Side-chain recognition between a minibinder and a DUF2693 domain-containing protein

A site that combines exposed strand backbone, nonpolar side chains and polar loops poses a mixed chemical problem. A partner must cover the nonpolar surface closely while replacing the hydrogen bonds that neighboring groups would otherwise make with water. The DUF2693 domain-containing protein from Bacteroidales presents such a site, here to a minibinder of 71 residues. All the complexes described are computer models, and the binding outcomes are predictions drawn from them, not measurements.

The target sequence is: MFNQNRNKMKIDKSALFKVANAIYTGKKATSFSEALKMAWKAAKLQIALASGEVKFCYRKCNGEIREAVGTLKNMVVDKLTAFNGAAMYYFDIEKKGFRSFSVANLI

The starting binder sequence is: NHMTEEEVLQFSFRLWQRLGHALRAEGVPDSSPIEVAVDLKATPAELRRAFGAVYERKLREHRERMRAANQ

Folding the sequences together gives this model.
């Protein structure tokens, strides 16, 4: 499939579907459409993180809300490289380290 | 060699990606959080050791959970 290169902020559709599939097969969404919405939200977050510092929230495995300040500036390329399956990575500025969280838990 | 803070973060991000992929290949679930502090003045050897230690700990924890589930 050929991607039109008219928008510098394009999201790689193949990588996006891979994340959505991981969410769906991991039973974190009841439909692929819902999984795709979750994946898209996380992909936009990666784009924002690549540009600088971003405040965002997610639910940790213990149910607590993490109000994070993170970045991926100078760490990622145009593809969705901050993902591993249905998990997303970021550098947590307050914790001074890398963190991961489930995309389905992104608020 | 001496790395700048930016080079340390870029190097650490690559180690982080490898760590995440390796754990997933071992069956560690996506919901299992991975956390690695980064010393911005660390050498490559120190960074490899720190990320390696996290890998071994996460894998050990996973294997203990699997053994408990099989009892």
């Amino acid at each position: 499939m050929f991607n039109q290169n008219r928008n510098k902020m394009k999201i790689d559709k193949s990588a996006l579907f891979k994340v959505a599939n991981a969410i769906y097969t991991g039973k974190k969404a009841t439909s692929f459409s819902e999984a795709l919405k979750m994946a898209w939200k996380a992909a936009k977050l990666q784009i924002a993180l690549a540009s600088g510092e971003v405040k965002f929230c997610y639910r940790k495995c213990n149910g607590e809300i993490r109000e994070a300040v993170g970045t991926l500036k100078n760490m990622v390329v145009d593809k969705l490289t901050a993902f591993n399956g249905a998990a997303m990575y970021y550098f947590d500025i307050e914790k001074k380290g890398f963190r991961s969280f489930s995309v389905a838990n992104l608020i | 060699n001496h790395m700048t803070e930016e080079e340390v973060l870029q190097f650490s991000f690559r180690l982080w990606q490898r760590l995440g992929h390796a754990l997933r290949a071992e069956g560690v679930p996506d919901s299992s959080p991975i956390e690695v502090a980064v010393d911005l003045k660390a050498t490559p050897a120190e960074l490899r050791r720190a990320f390696g230690a996290v890998y071994e700990r996460k894998l050990r924890e996973h294997r203990e959970r699997m053994r408990a589930a099989n009892q």

The binder's first helix lays L9, F13 and W16 across a surface that includes target L72, M75, Y89, F91 and F98, while its polar residues meet the loops around target N74 and N84. Binder I34, V36 and V38 form main-chain hydrogen bonds with target S100, F98 and K96, respectively. Each variant is made from, and compared with, the best design so far, called the template.

S12G+E35D likely favors complex formation. In the binder's first helix, S12 rests against target F98, whereas glycine only grazes the ring. On the binder strand, E35 lies against target R99, and the shorter aspartate keeps that contact while adding a salt bridge. Binder R24 loses contact with target G85. Either the charge pairing or the extra room beside the ring could explain the gain, since the substitutions arrive together. Both enter the template.

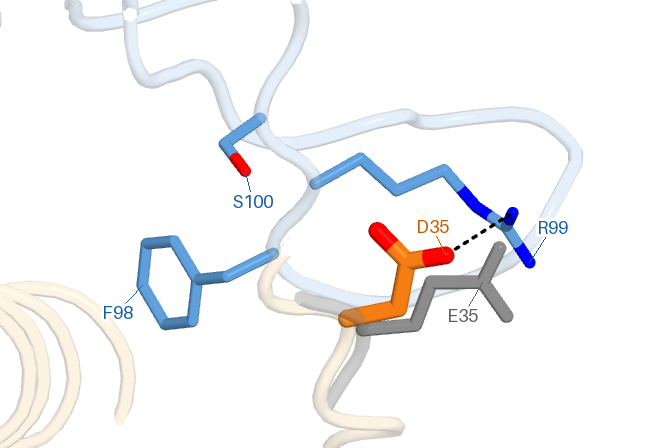
Binder E35D beside target F98, R99 and S100, with the old side chain in gray, the new one in orange and target residues in blue. Throughout, dashed lines are the polar contacts of just the one model drawn; the text counts only contacts that most of the models share.

Against the template, the Q10L+V36W variant loses heavily on predicted affinity. Binder Q10 normally hydrogen-bonds from the helix to the backbone of target N74, and binder V36 pairs its main chain with target F98. The variant cannot be placed reliably on the target, so its contacts are unknown. Leucine cannot make the glutamine's bond, and tryptophan may be hard to accommodate on the strand, but neither can be singled out. The template is unchanged.

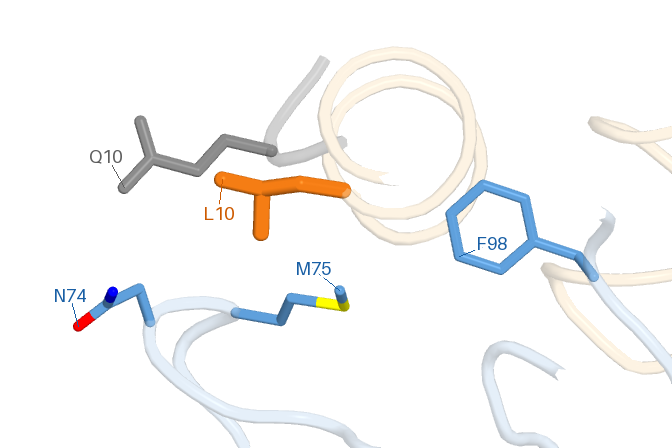
Binder Q10L, overlaid on the template's pose, with target N74, M75 and F98.

The S32V variant is predicted to bind the target more strongly than the template. Binder S32, in the loop before the strand, has no lasting contact with the target, and valine merely brushes target S100. So small a contact hardly explains the gain, although a beta-branched side chain might restrict the loop in a way that helps the strand pair. Valine is carried forward.

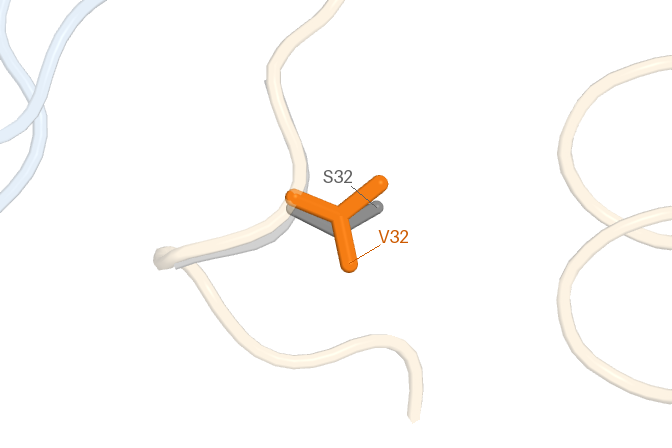
Binder S32V, with no target residue near enough to be drawn.

Under D30L, the modeled affinity falls sharply. Binder D30, in the same loop, touches target G85 and A86 and hydrogen-bonds to the backbone of A86. Leucine lacks that bond and lies against target N84 and G85 instead, while binder F13 loses contact with target V76. The bulky nonpolar group may fit poorly against this target loop and disturb the seating of the helix, though the contacts do not establish the cause. Aspartate stays.

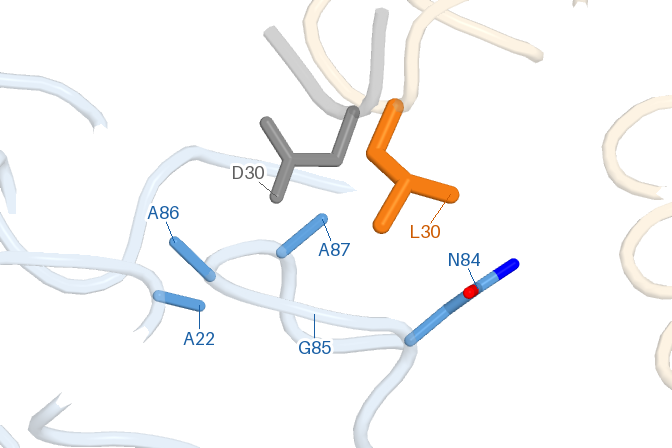
Binder D30L with target N84, G85, A86 and A87.

W16M likely promotes formation of the complex. From the middle of the binder helix, W16 spans target Y89, F98, R99 and S100. Methionine retains all but S100, and F51 in the binder's second helix also loses its contact with target F98. The gain therefore comes with no added contact. A flexible thioether side chain may settle against these residues with less strain than a rigid indole. Methionine joins the template.

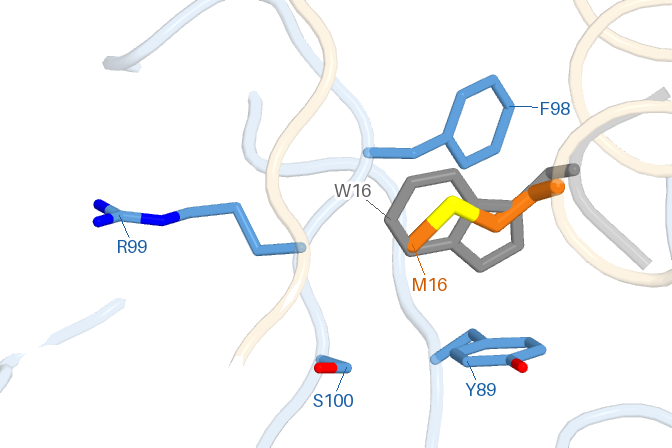
Binder W16M with target Y89, F98, R99 and S100.

The H21Y variant ties with the template on predicted affinity. At this helical position, the binder's histidine only skims target N84, and tyrosine does the same. The larger ring and its hydroxyl apparently find nothing further to engage, and histidine is retained.

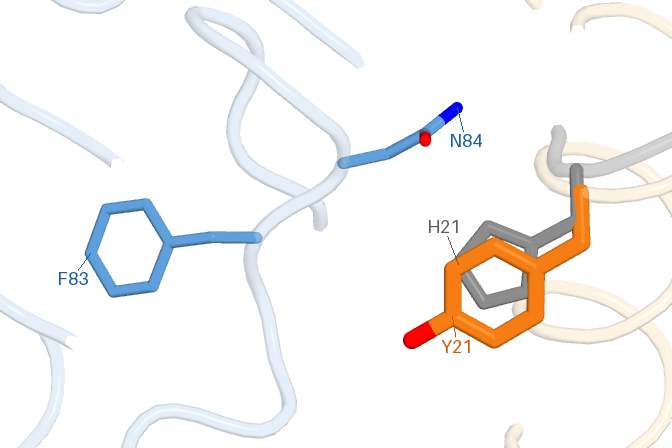
Binder H21Y near target F83 and N84.

The E6L variant is expected to bind about as strongly as the template. Near the start of the helix, binder E6 both touches target N74 and hydrogen-bonds to it. Leucine preserves the contact without the bond. This suggests that the bond is worth little, as is common at an interface rim where water competes for polar groups. The substitution is not kept.

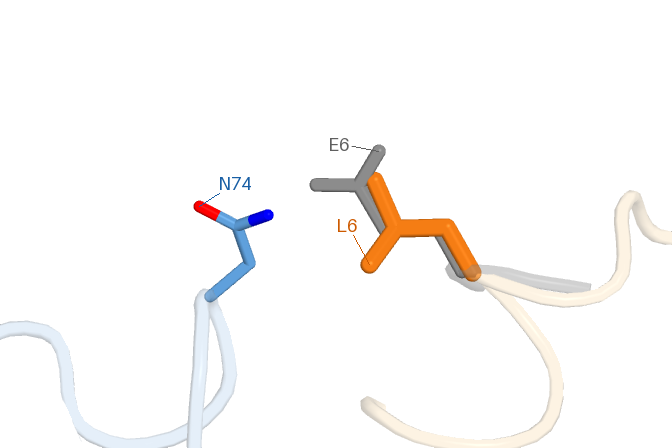
Binder E6L beside target N74.

Under D30A, the computed affinity scarcely moves. The binder loop gives up its contact and hydrogen bond with target A86, and alanine touches target N84 instead. The bond from the backbone of binder G20 to target N84 also disappears. Since the aspartate's bond can go without evident cost, the earlier penalty for leucine more plausibly reflects its size or shape. The template keeps D30.

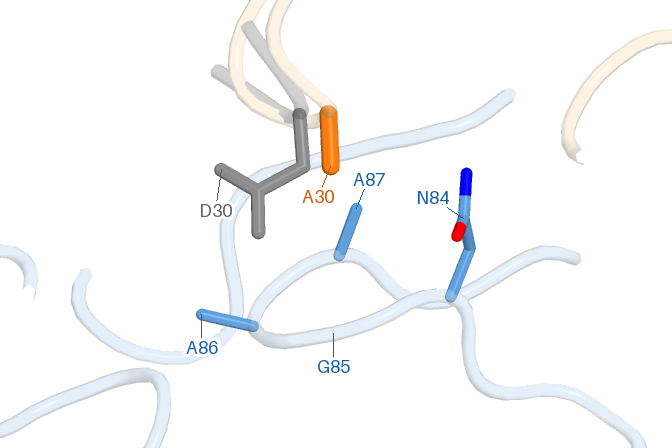
Binder D30A with target N84, G85, A86 and A87.

E6K+V36F likely leaves complex formation unaffected. Binder K6 remains against target N74 but loses the hydrogen bond. Binder F36 preserves the main-chain pairing with target F98 and adds side-chain contact with it. Elsewhere, binder Q17 gains contact with target Y89, while binder V38 loses contact with target F91, so gains and losses may cancel. An aromatic ring can evidently fit at binder position 36, but neither substitution is adopted.

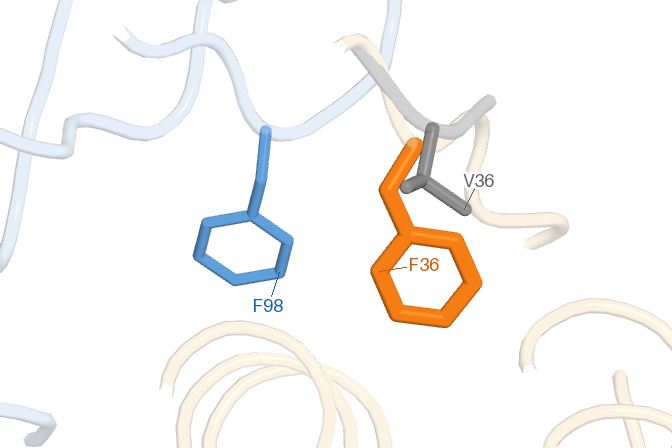
Binder V36F beside target F98.

Compared with the template, the V38L variant loses by a wide margin on predicted affinity. Just beyond the binder strand, V38 nestles against target F91 and F98 while its main chain bonds to that of target K96. The leucine variant yields no trustworthy model of the complex. Both side chains are nonpolar, so shape is the likely issue: leucine is longer and branches farther from the backbone, and may not fit while the main chains stay paired. Valine remains.

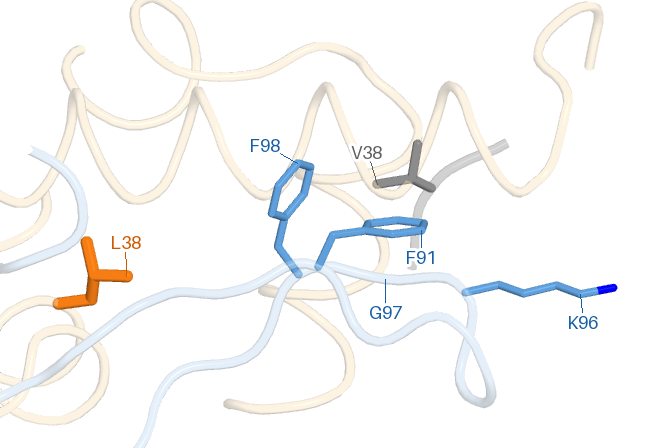
Binder V38L, superimposed on the template's pose, with target F91, K96, G97 and F98.

The F13L+V36K variant is predicted to bind far less strongly than the template. Binder F13 ordinarily reaches from the helix into a cluster of target L72, M75, V76, A82 and F98, and binder V36 pairs with the target strand. The variant's position on the target is too uncertain to assign new contacts. Leucine may underfill the cluster, or lysine may bring an unwelcome charge near target F98, and the two effects cannot be separated. Neither substitution is retained.

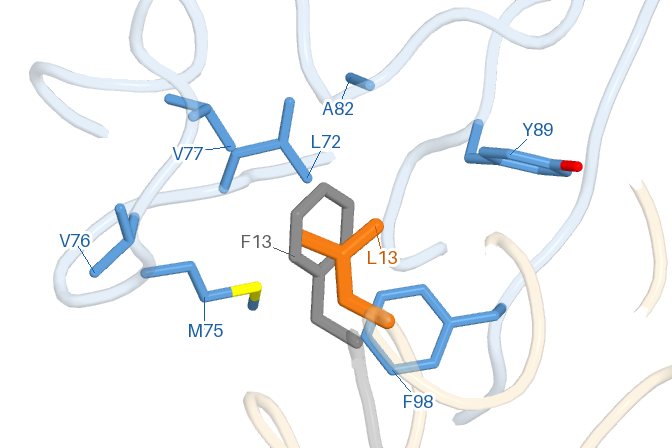
Binder F13L among target L72, M75, V76, A82, Y89 and F98.

Under E6K alone, the predicted affinity holds about level. The binder's lysine again touches target N74 without the glutamate's hydrogen bond. Acidic, basic and nonpolar side chains thus perform similarly, which implies that this end of the helix is largely indifferent to charge. Glutamate stays in the template.

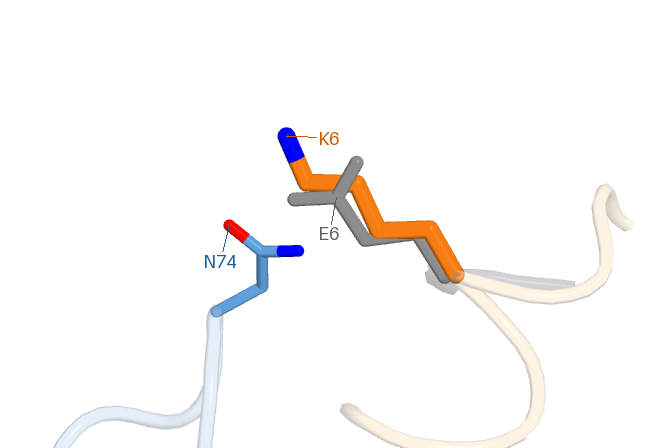
Binder E6K beside target N74.

R24H+D30T likely makes little difference to complex formation. In the template, binder R24 extends from the helix to touch and hydrogen-bond with target N84, whereas histidine makes no persistent contact. Binder T30 trades the aspartate's interactions with target A86 for contact with N84, much as alanine does. Both polar links appear dispensable, and the tolerance of threonine fits a limit on nonpolar bulk at binder position 30. The template stands.

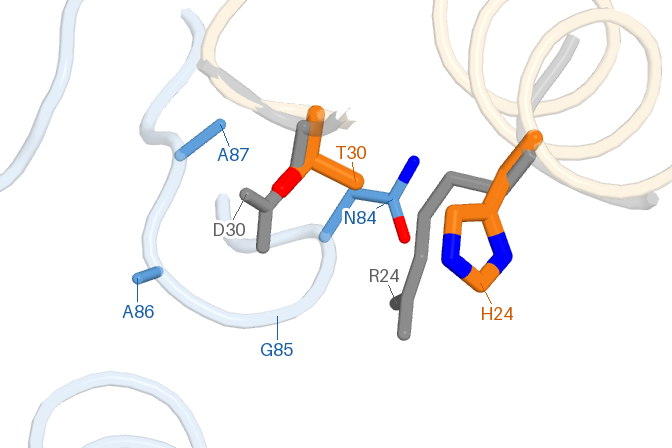
Binder R24H+D30T with target N84, G85, A86 and A87.

Against the template, the H21F variant draws even on modeled affinity. The binder's phenylalanine, like histidine and tyrosine, makes only glancing contact with target N84. Ring polarity seems unimportant at so peripheral a position, and histidine is kept.

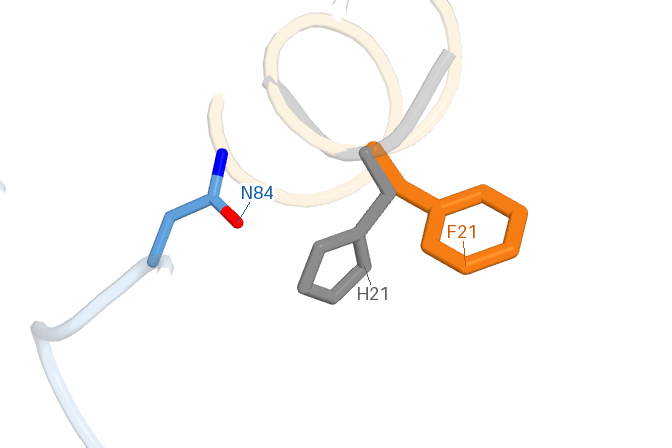
Binder H21F near target N84.

The G20M+R24N variant is computed to bind the target about as well as the template does. Binder G20 offers a backbone hydrogen bond to target N84, which methionine exchanges for contacts with target N84, Y89 and S100. Binder N24 still hydrogen-bonds to target N84 but lacks the arginine's packing, and binder F13 gains contact with target Y89. There appears to be room for a long side chain at binder position 20, but filling it brings no net benefit in this combination. The pair is set aside.

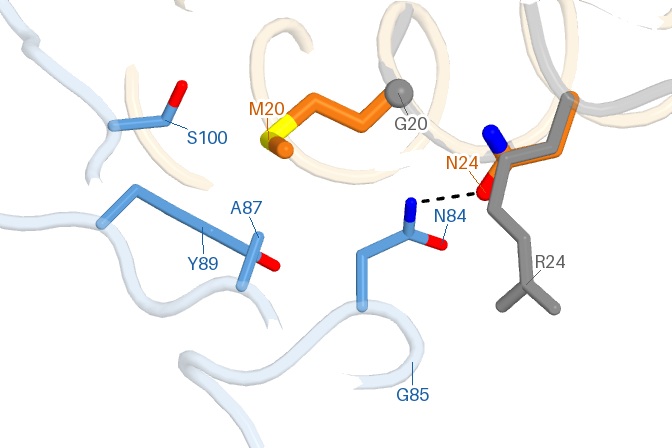
Binder G20M+R24N with target N84, G85, A87, Y89 and S100.

Under I34Y, the expected affinity is essentially unchanged. The backbone of binder I34 bonds to both the main chain and the side chain of target S100. Tyrosine loses the main-chain pairing, keeps the other bond and leans against target N84 and S100. Binder F13 also reaches target Y89, and binder D35 regains its packing and salt bridge with target R99, which have lapsed in the current template. These additions may only offset the weaker pairing. Isoleucine stays.

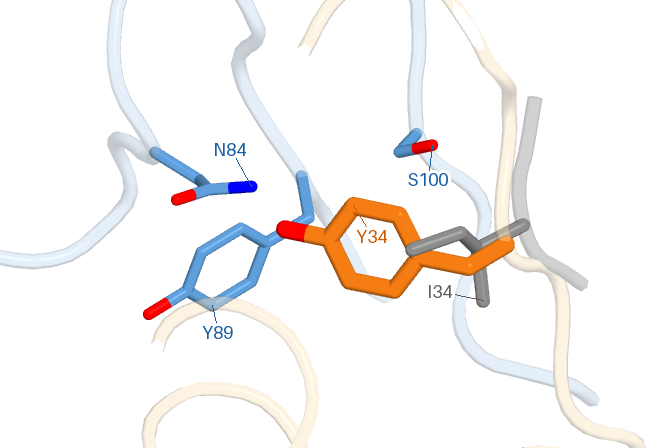
Binder I34Y with target N84, Y89 and S100.

The L9M+F13Y variant matches the template on predicted affinity. Binder M9 covers target M75 and F91 just as leucine does. Binder Y13 stays against target L72, M75 and F98 but gives up nonpolar contact with V76 and A82, instead hydrogen-bonding to the backbones of target T81 and A82 and to the T81 side chain. Those bonds may simply repay the cost of removing the hydroxyl from water. Neither substitution is carried forward.

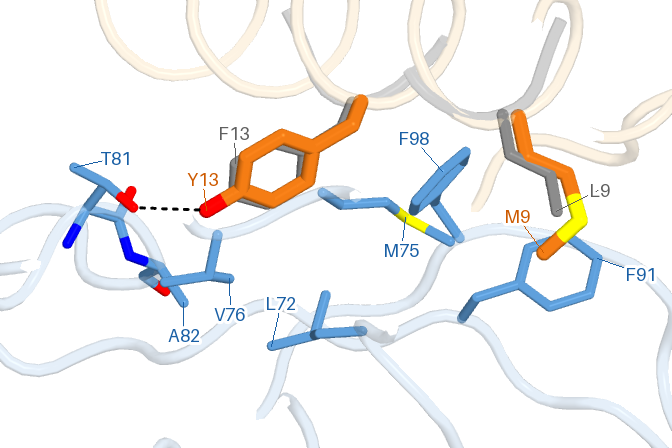
Binder L9M+F13Y with target L72, M75, V76, T81, A82, F91 and F98.

R24Q+D35E likely neither helps nor hinders complex formation. Binder Q24 loses the arginine's hydrogen bond and barely reaches target N84. Binder D35 has only marginal contact with target F98 and R99 in the template, while glutamate lies more fully against R99. Restoring glutamate without evident cost suggests that either acid serves here, although the accompanying substitution could mask a difference. The template is unchanged.

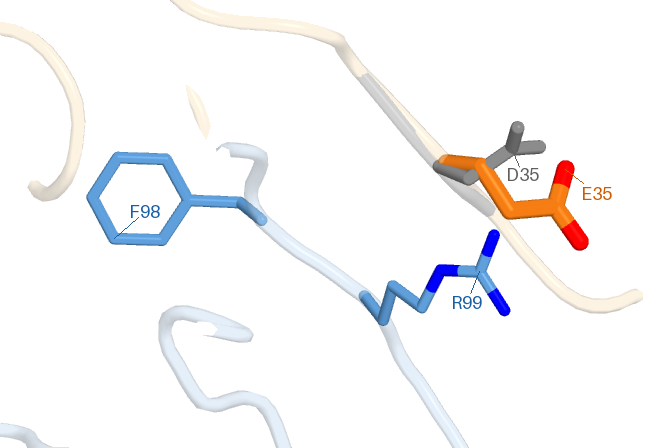
Binder D35E beside target F98 and R99.

The best design overall carries S12G+W16M+S32V+E35D. It is predicted to bind far more strongly than the starting binder, and its interface is modeled with confidence.

Its sequence is: NHMTEEEVLQFGFRLMQRLGHALRAEGVPDSVPIDVAVDLKATPAELRRAFGAVYERKLREHRERMRAANQ

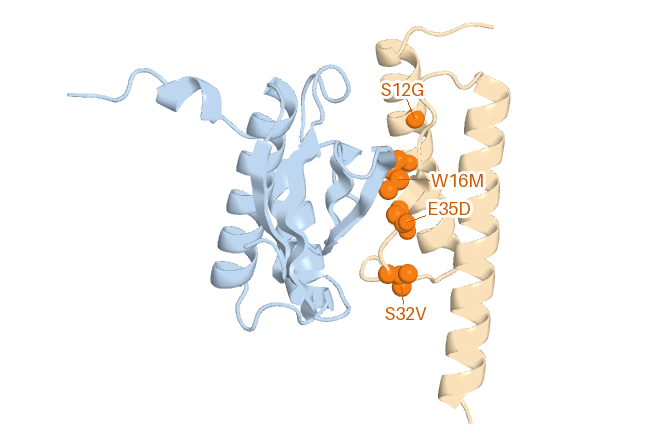
The whole final complex, with the target in pale blue, the binder in pale orange and the side chains that differ from the start as orange spheres.

The predictions favor a binder that pairs its backbone at positions 34, 36 and 38 with target S100, F98 and K96, and surrounds target F98 with nonpolar groups of suitable shape. On the binder helix, that means leucine or methionine at 9, an aromatic ring at 13, and methionine in preference to tryptophan at 16. Valine is favored at binder positions 32 and 38, and glycine at 12 with aspartate at 35 is favored as a pair.

The predictions argue against leucine at binder position 38, and against leucine at 30, where aspartate, alanine and threonine are all tolerated. Q10L+V36W and F13L+V36K are also best avoided, which leaves glutamine at 10 and valine or phenylalanine at 36 as the cautious choices. Binder positions 6, 21 and 24 accept varied side chains without predicted gain. In these models, the target responds more to side-chain fit than to added bulk or extra hydrogen bonds at the rim.